# A nanobody against a DUF4406 domain-containing protein

The starting design was a 124-residue nanobody that sat across a surface of helices and strands on a DUF4406 domain-containing protein from Sphingobacteriaceae, making most of its contacts through CDR2 and CDR3. Nothing was measured in the lab; the structures and the verdict on each change all came from a predictive model.

Target sequence: MNKPKLYISGAITGKPDLNRTKFANATKTFRDLGYIVVNPHEICYDLKEDEWNQCMRRCIIALMDCDTVILLDDWQSSTGATVEYQLAFGIGMEVFNIDLFLKCIQP

Starting nanobody: EVQLVESGGGLVRAGGSLRLSCAASLRGFTLDDVALGWFRQDPGKEREFVAAIDGAFGITSYPDSVKGRFTISKDNARNAVYLQMNNLKPEDTAVYYCAVSYNLKLRPERFQYWGQGTQVTVSS

Predicted complex (target, then binder):
């Protein structure tokens, strides 16, 4: 049985350190469990400040190659995460809050 | 952990209306984090999907048998889910169950937490 490819979605803009630690912790958690994980900060590693449109386009492309979106707890305050959610929902991807997904995959 | 308690069932004449309520106890998360639904079941039959709403944006789904007559809604402040049932017919008689899914995709087969049910009886 193949594990789904995960996309981590959450708030970046306006957060301390752009939430890098929160994304990194979620990414490490699932990679340690054997999942392939897309972290937006890794997708946009080379982009400058104020290059939000370019980052979003890259992230949308990466999202469309994933099976499941994992929502961080602060996602609703983010324009980017809202776009990602609506797109994922509209094309039939599975979507979970991170804590609820963890409950589903742990014994 | 997840507890769902339905209320508002009863006896009603055909053509009448009823509003079902579901009190949700969602330790550590809110109604916005989950998909919510209503199902119904006659004795000896499989449960029938009636309505669903996604927690984040309120997108709803209904089968043709109830579309236009039933409306699902939620109230985050009260941790409550509602089913407004209008123009009731005798074939709507069933035990109605509130349900929750951690998967926000609105698929009937993904609902995994259920209430105890409330009886709705529609007389001629």

Numbering is sequential along each chain and follows no antibody scheme. CDR2 lay against a helical face formed by the target's Trp75, Thr82, Tyr85, Gln86 and Phe89. CDR3 ran along the target strand carrying Glu94, Val95 and Phe96, with the nanobody's Arg110 salt-bridged to Glu94. At the edge, Phe29 of CDR1 touched the target's Leu100, and framework Glu1 paired with the target's Lys103.

Each step made one substitution in the nanobody and was compared with the running best, which changed only when a variant improved on it.

## Around the target's Phe89

The first step, L106R in CDR3, was predicted to be severely damaging. Leu106 had packed against the target's Phe89, and with arginine there the model could not place the nanobody reliably. Arginine can lie against an aromatic ring, but it is longer than leucine and its charge is costly to bury, so this spot probably suited a compact hydrophobic side chain.

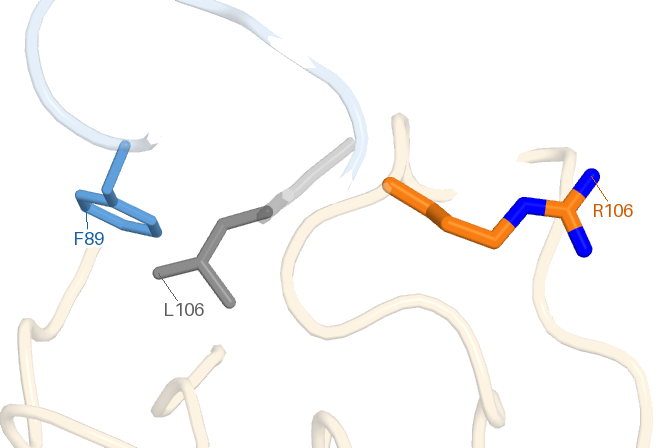
L106R laid onto the earlier design's pose beside Phe89, with the old side chain in gray, the new one in orange and the target in blue. Each close-up shows one of several predicted models, with close polar atoms joined by dashes; a bond that most other predictions lack is treated as absent in the text.

With I59Y in CDR2, predicted affinity was higher. Ile59 had also rested on the target's Phe89. Tyrosine kept that contact and added a hydrogen bond to the target's Gln86, so the gain plausibly came from one side chain serving both an aromatic and a polar neighbour. I59Y was carried forward into the running best.

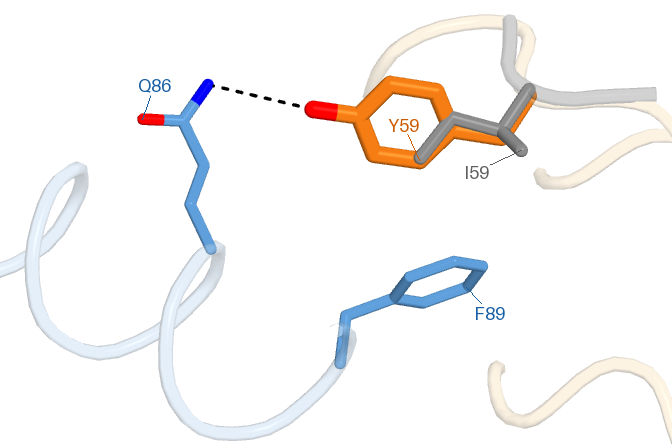
I59Y with the target's Gln86 and Phe89.

## The target's strand and the helix beside it

N103R, in CDR3, made the nanobody far less likely to bind, by the model. In the running best, Asn103 packed on the target's Glu94 and Phe96 and hydrogen-bonded to the backbone of Val95. The arginine variant had no dependable pose. Although the nearby glutamate might have welcomed a positive charge, there may have been too little room for so long a side chain where the loop met the strand.

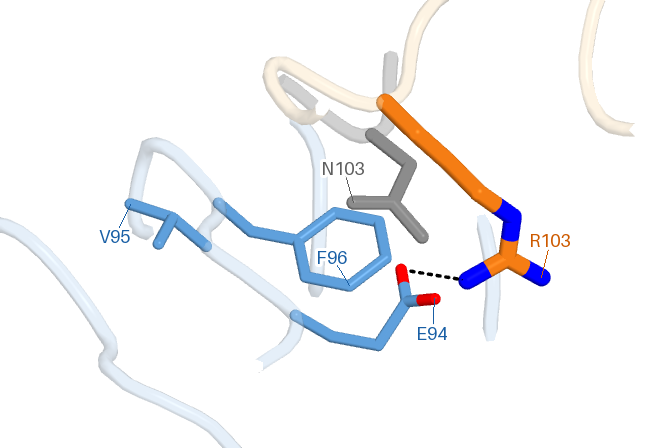
N103R with the target's Glu94, Val95 and Phe96.

F29V, in CDR1, was predicted to be tolerated. Phe29 by then reached across the target's Asp99, Leu100 and Lys103, whereas the smaller valine touched only Leu100. That the shrinkage cost nothing apparent suggested that the ring's extra reach contributed little. With no gain, the running best kept Phe29.

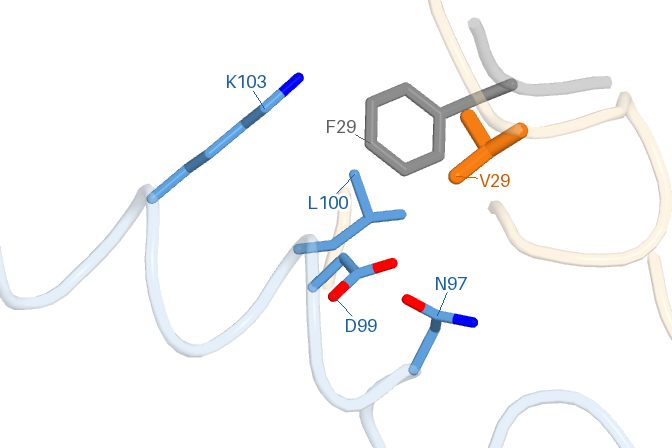
F29V with the target's Asn97, Asp99, Leu100 and Lys103.

Predicted affinity was about the same after N103S. Serine still packed on the target's Phe96 and formed a hydrogen bond to Glu94 in place of asparagine's bond to the Val95 backbone. Elsewhere, the nanobody's Phe29 lost touch with the target's Asp99 and Lys103. Set beside the arginine result, this suggested that a small polar residue suited the position, with some freedom in its hydrogen-bond partner. Asparagine stayed.

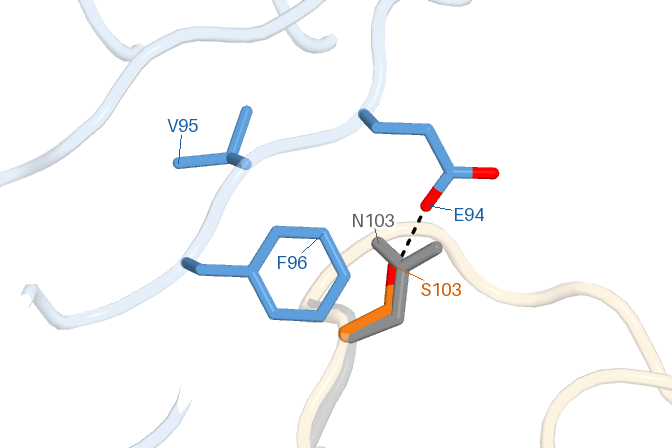
N103S with the target's Glu94, Val95 and Phe96.

## Beside the target's Trp75

The CDR2 substitution A56V left the nanobody about as likely to bind, by the model. Ala56 had nestled against the target's Trp75 and Tyr85. Valine kept only the Trp75 contact, and over in CDR3, Lys105 lost its hydrogen bond to the backbone of the target's Gly92. The site seemed to accept a little more bulk without rewarding it, and alanine was retained.

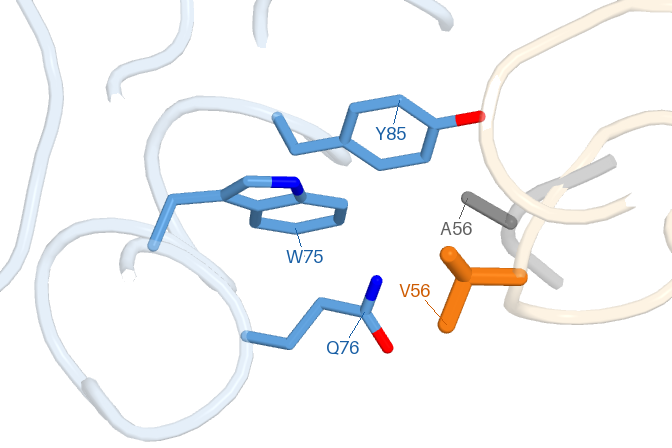
A56V with the target's Trp75, Gln76 and Tyr85.

## CDR3 on the target's hydrophobic surface

Y102L lowered predicted affinity sharply. The nanobody's Tyr102 had spread over the target's Phe96, Leu100, Lys103 and Cys104, bridging the strand and the C-terminal helix. With leucine, the model found no convincing arrangement of the complex. Leucine is hydrophobic too, but it is shorter and lacks the flat ring that probably let tyrosine cover this patch.

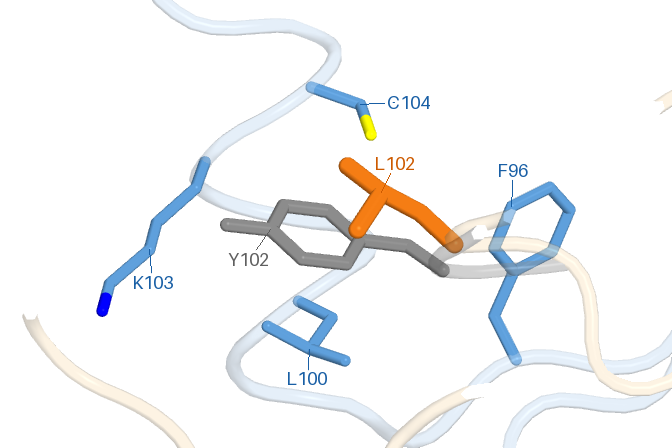
Y102L with the target's Phe96, Leu100, Lys103 and Cys104.

L104F was predicted to be advantageous. The nanobody's Leu104 had packed on the target's Tyr85 and Val95 while making a backbone-to-backbone hydrogen bond with Val95. Phenylalanine preserved all of this and also reached the target's Leu71, suggesting that it filled hydrophobic space that leucine had left open. Phe29 again let go of the target's Asp99 and Lys103, another sign that those contacts were dispensable. L104F joined I59Y in the running best.

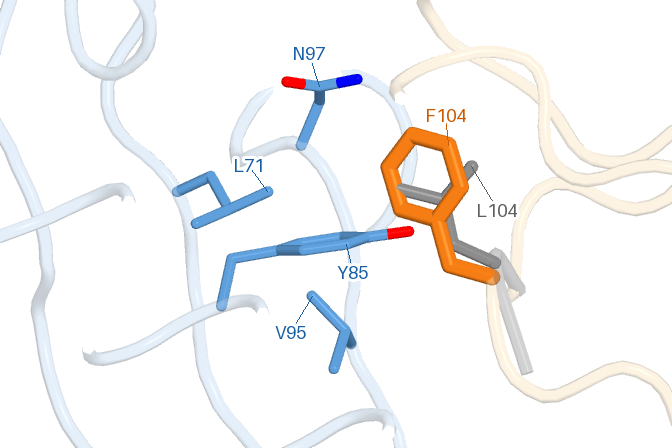
L104F with the target's Leu71, Tyr85, Val95 and Asn97.

## The aromatic patches under CDR2 and CDR3

For A56F, the predicted effect was heavily damaging. Alanine's methyl group had sat against the target's Trp75 and Tyr85, and the phenylalanine variant could not be docked with any confidence. Aromatic neighbours might seem to invite another ring, but the likelier reading was a lack of space: alanine and valine fitted, and phenylalanine was too large.

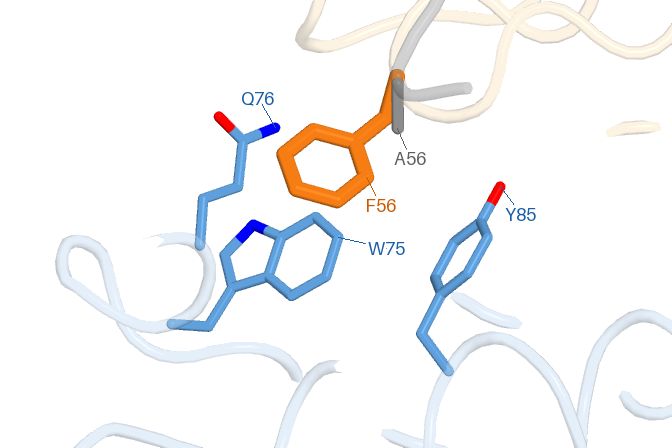
A56F laid onto the earlier design's pose, with the target's Trp75, Gln76 and Tyr85.

By the model, Y102M was much less likely to bind than the running best. No trustworthy pose emerged to replace the one in which Tyr102 covered the target's Phe96, Leu100, Lys103 and Cys104. Methionine has more reach and flexibility than leucine, yet it also failed to stand in. That pointed toward the ring as the useful feature, although neither substitution separated it from tyrosine's hydroxyl.

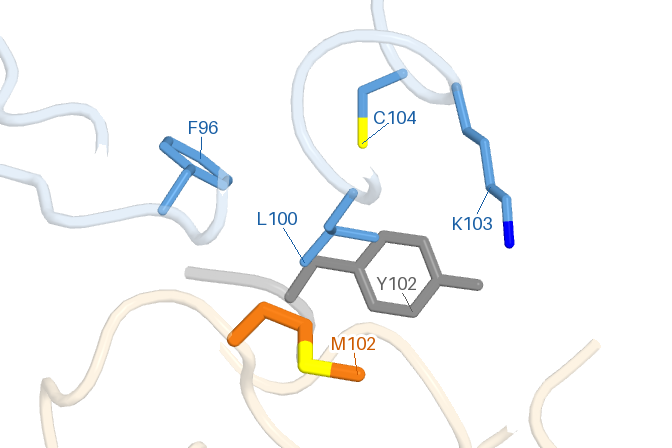
Y102M with the target's Phe96, Leu100, Lys103 and Cys104.

F57W, in CDR2, gave a much lower predicted affinity. Phe57 had packed among the target's Trp75, Thr82, Tyr85 and Gln86. Tryptophan held on to Thr82, Tyr85 and Gln86 but lost Trp75. The larger indole may have been unable to seat itself as the phenyl ring did, though the lost contact alone hardly accounted for so large a drop.

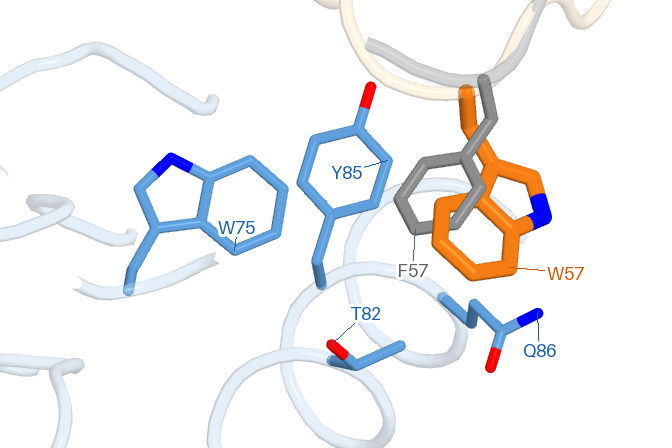
F57W with the target's Trp75, Thr82, Tyr85 and Gln86.

## Polar contacts from CDR1 and CDR2

D33S, in CDR1, was predicted to be neutral. In the running best, Asp33 made a backbone hydrogen bond to the target's Asn97, and serine made the same one. A main-chain interaction can survive a change of side chain, which probably explained why removing the charge mattered so little. The substitution was not kept.

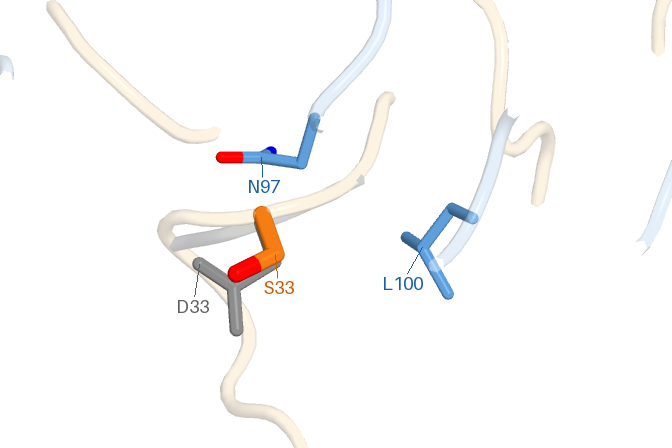
D33S with the target's Asn97 and Leu100.

After D54E, in CDR2, the model rated the nanobody more likely to bind. Aspartate and glutamate both hydrogen-bonded to the target's Tyr85 and packed on Phe89, so the contacts themselves did not explain the gain. The extra methylene may have let the carboxylate meet the tyrosine at a better distance or angle. D54E became part of the running best, alongside I59Y and L104F.

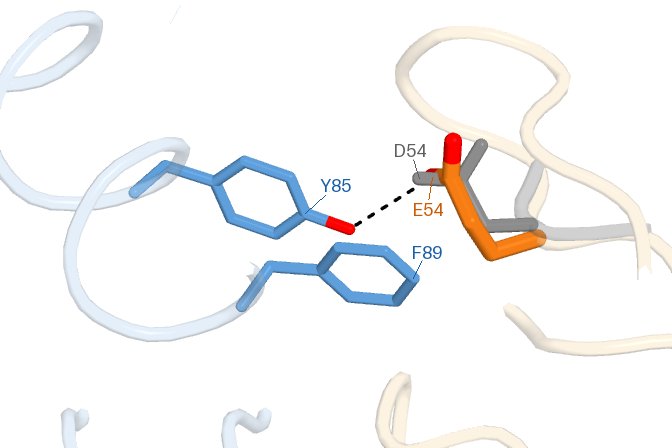
D54E with the target's Tyr85 and Phe89.

## The target's Phe89, Phe96 and Tyr85

L106R, now made in this running best, was predicted to be very damaging. As before, replacing the leucine that rested on the target's Phe89 left the model without a credible pose. The substitutions gained in the meantime did not compensate, which strengthened the inference that a long, charged side chain fitted poorly here.

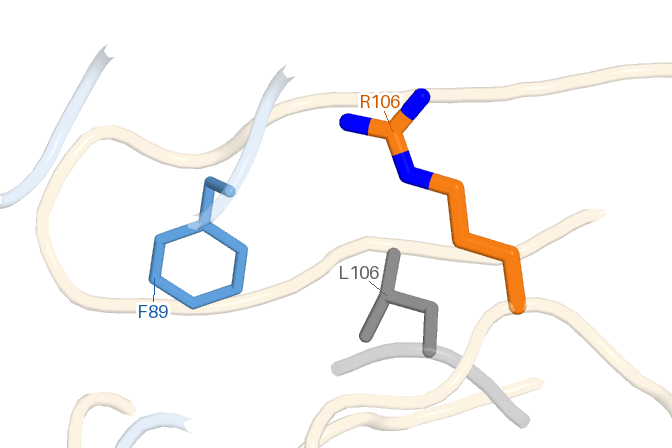
L106R with the target's Phe89.

When Y102L was tried in the same background, predicted affinity was lower, though the fall was less steep than before. This time there was a pose to inspect: leucine touched the target's Leu100 and Cys104 but missed Phe96 and Lys103, both of which tyrosine had reached. This fitted the idea that the ring was needed to span strand and helix. The intervening substitutions may have helped hold the complex together, but Tyr102 stayed.

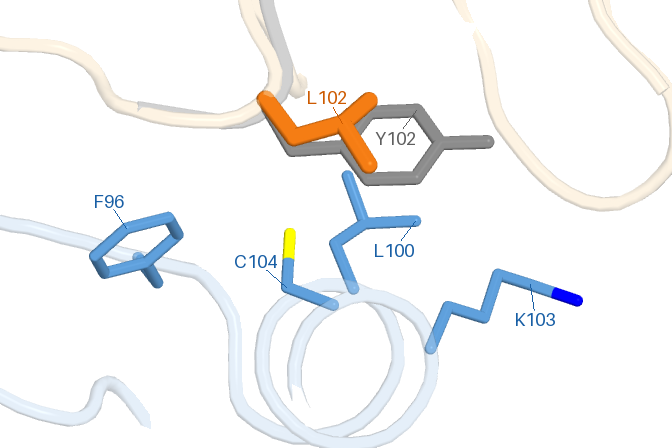
Y102L with the target's Phe96, Leu100, Lys103 and Cys104.

E54I was predicted to do serious damage. Glu54 had hydrogen-bonded to the target's Tyr85 while lying against Phe89, and with isoleucine the nanobody's placement became uncertain. Isoleucine could in principle pack on a ring, but it cannot accept a hydrogen bond from the tyrosine hydroxyl as both acidic residues could. Its branched shape may also have crowded the site.

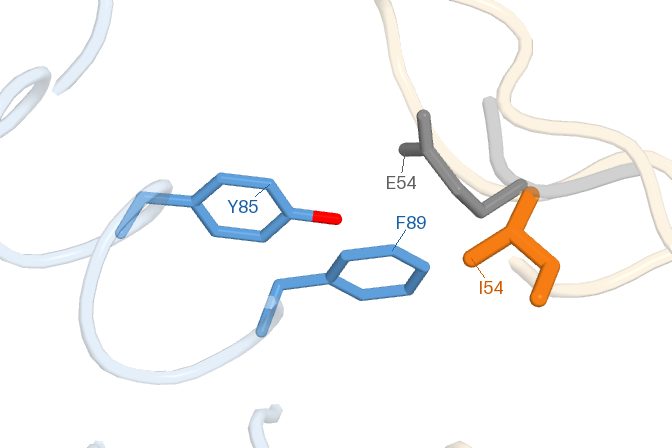
E54I laid onto the earlier design's pose, with the target's Tyr85 and Phe89.

## What the target wants from a binder

The best design overall carried D54E, I59Y and L104F. By the model, it was far more likely to bind than the starting nanobody, and its interface was predicted with confidence.

Final nanobody: EVQLVESGGGLVRAGGSLRLSCAASLRGFTLDDVALGWFRQDPGKEREFVAAIEGAFGYTSYPDSVKGRFTISKDNARNAVYLQMNNLKPEDTAVYYCAVSYNFKLRPERFQYWGQGTQVTVSS

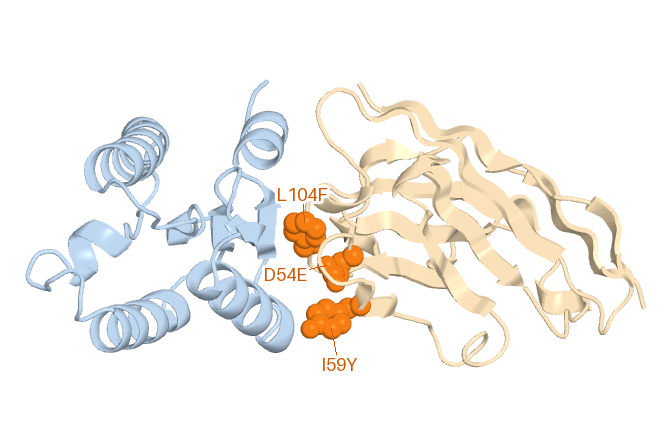
The whole final complex, with the target in pale blue, the nanobody in pale orange and the side chains that differ from the start as orange spheres.

The predictions favored an interface carried by CDR2 and CDR3, with aromatic side chains sized to their sites. In CDR2, that meant Phe57 against the target's Trp75 and Tyr85, and Tyr59 resting on Phe89 while hydrogen-bonding to Gln86. Position 54 did best with an acid facing the target's Tyr85, glutamate ahead of aspartate, and position 56 needed to stay small.

In CDR3, the model favored Tyr102 spanning the target's Phe96 and C-terminal helix, a small polar residue at 103, Phe104 reaching the target's Leu71 while pairing with the Val95 backbone, and Leu106 on Phe89. The nanobody's Lys105 and Arg110 also contacted the target's Gly92 and Glu94, but were never varied. CDR1 positions 29 and 33 each accepted a smaller side chain.

The changes to avoid in the nanobody, according to the predictions, were arginine at 103 or 106, oversized rings at 56 or 57, an aliphatic stand-in for Tyr102, and a hydrophobic residue such as isoleucine in place of the acid at 54.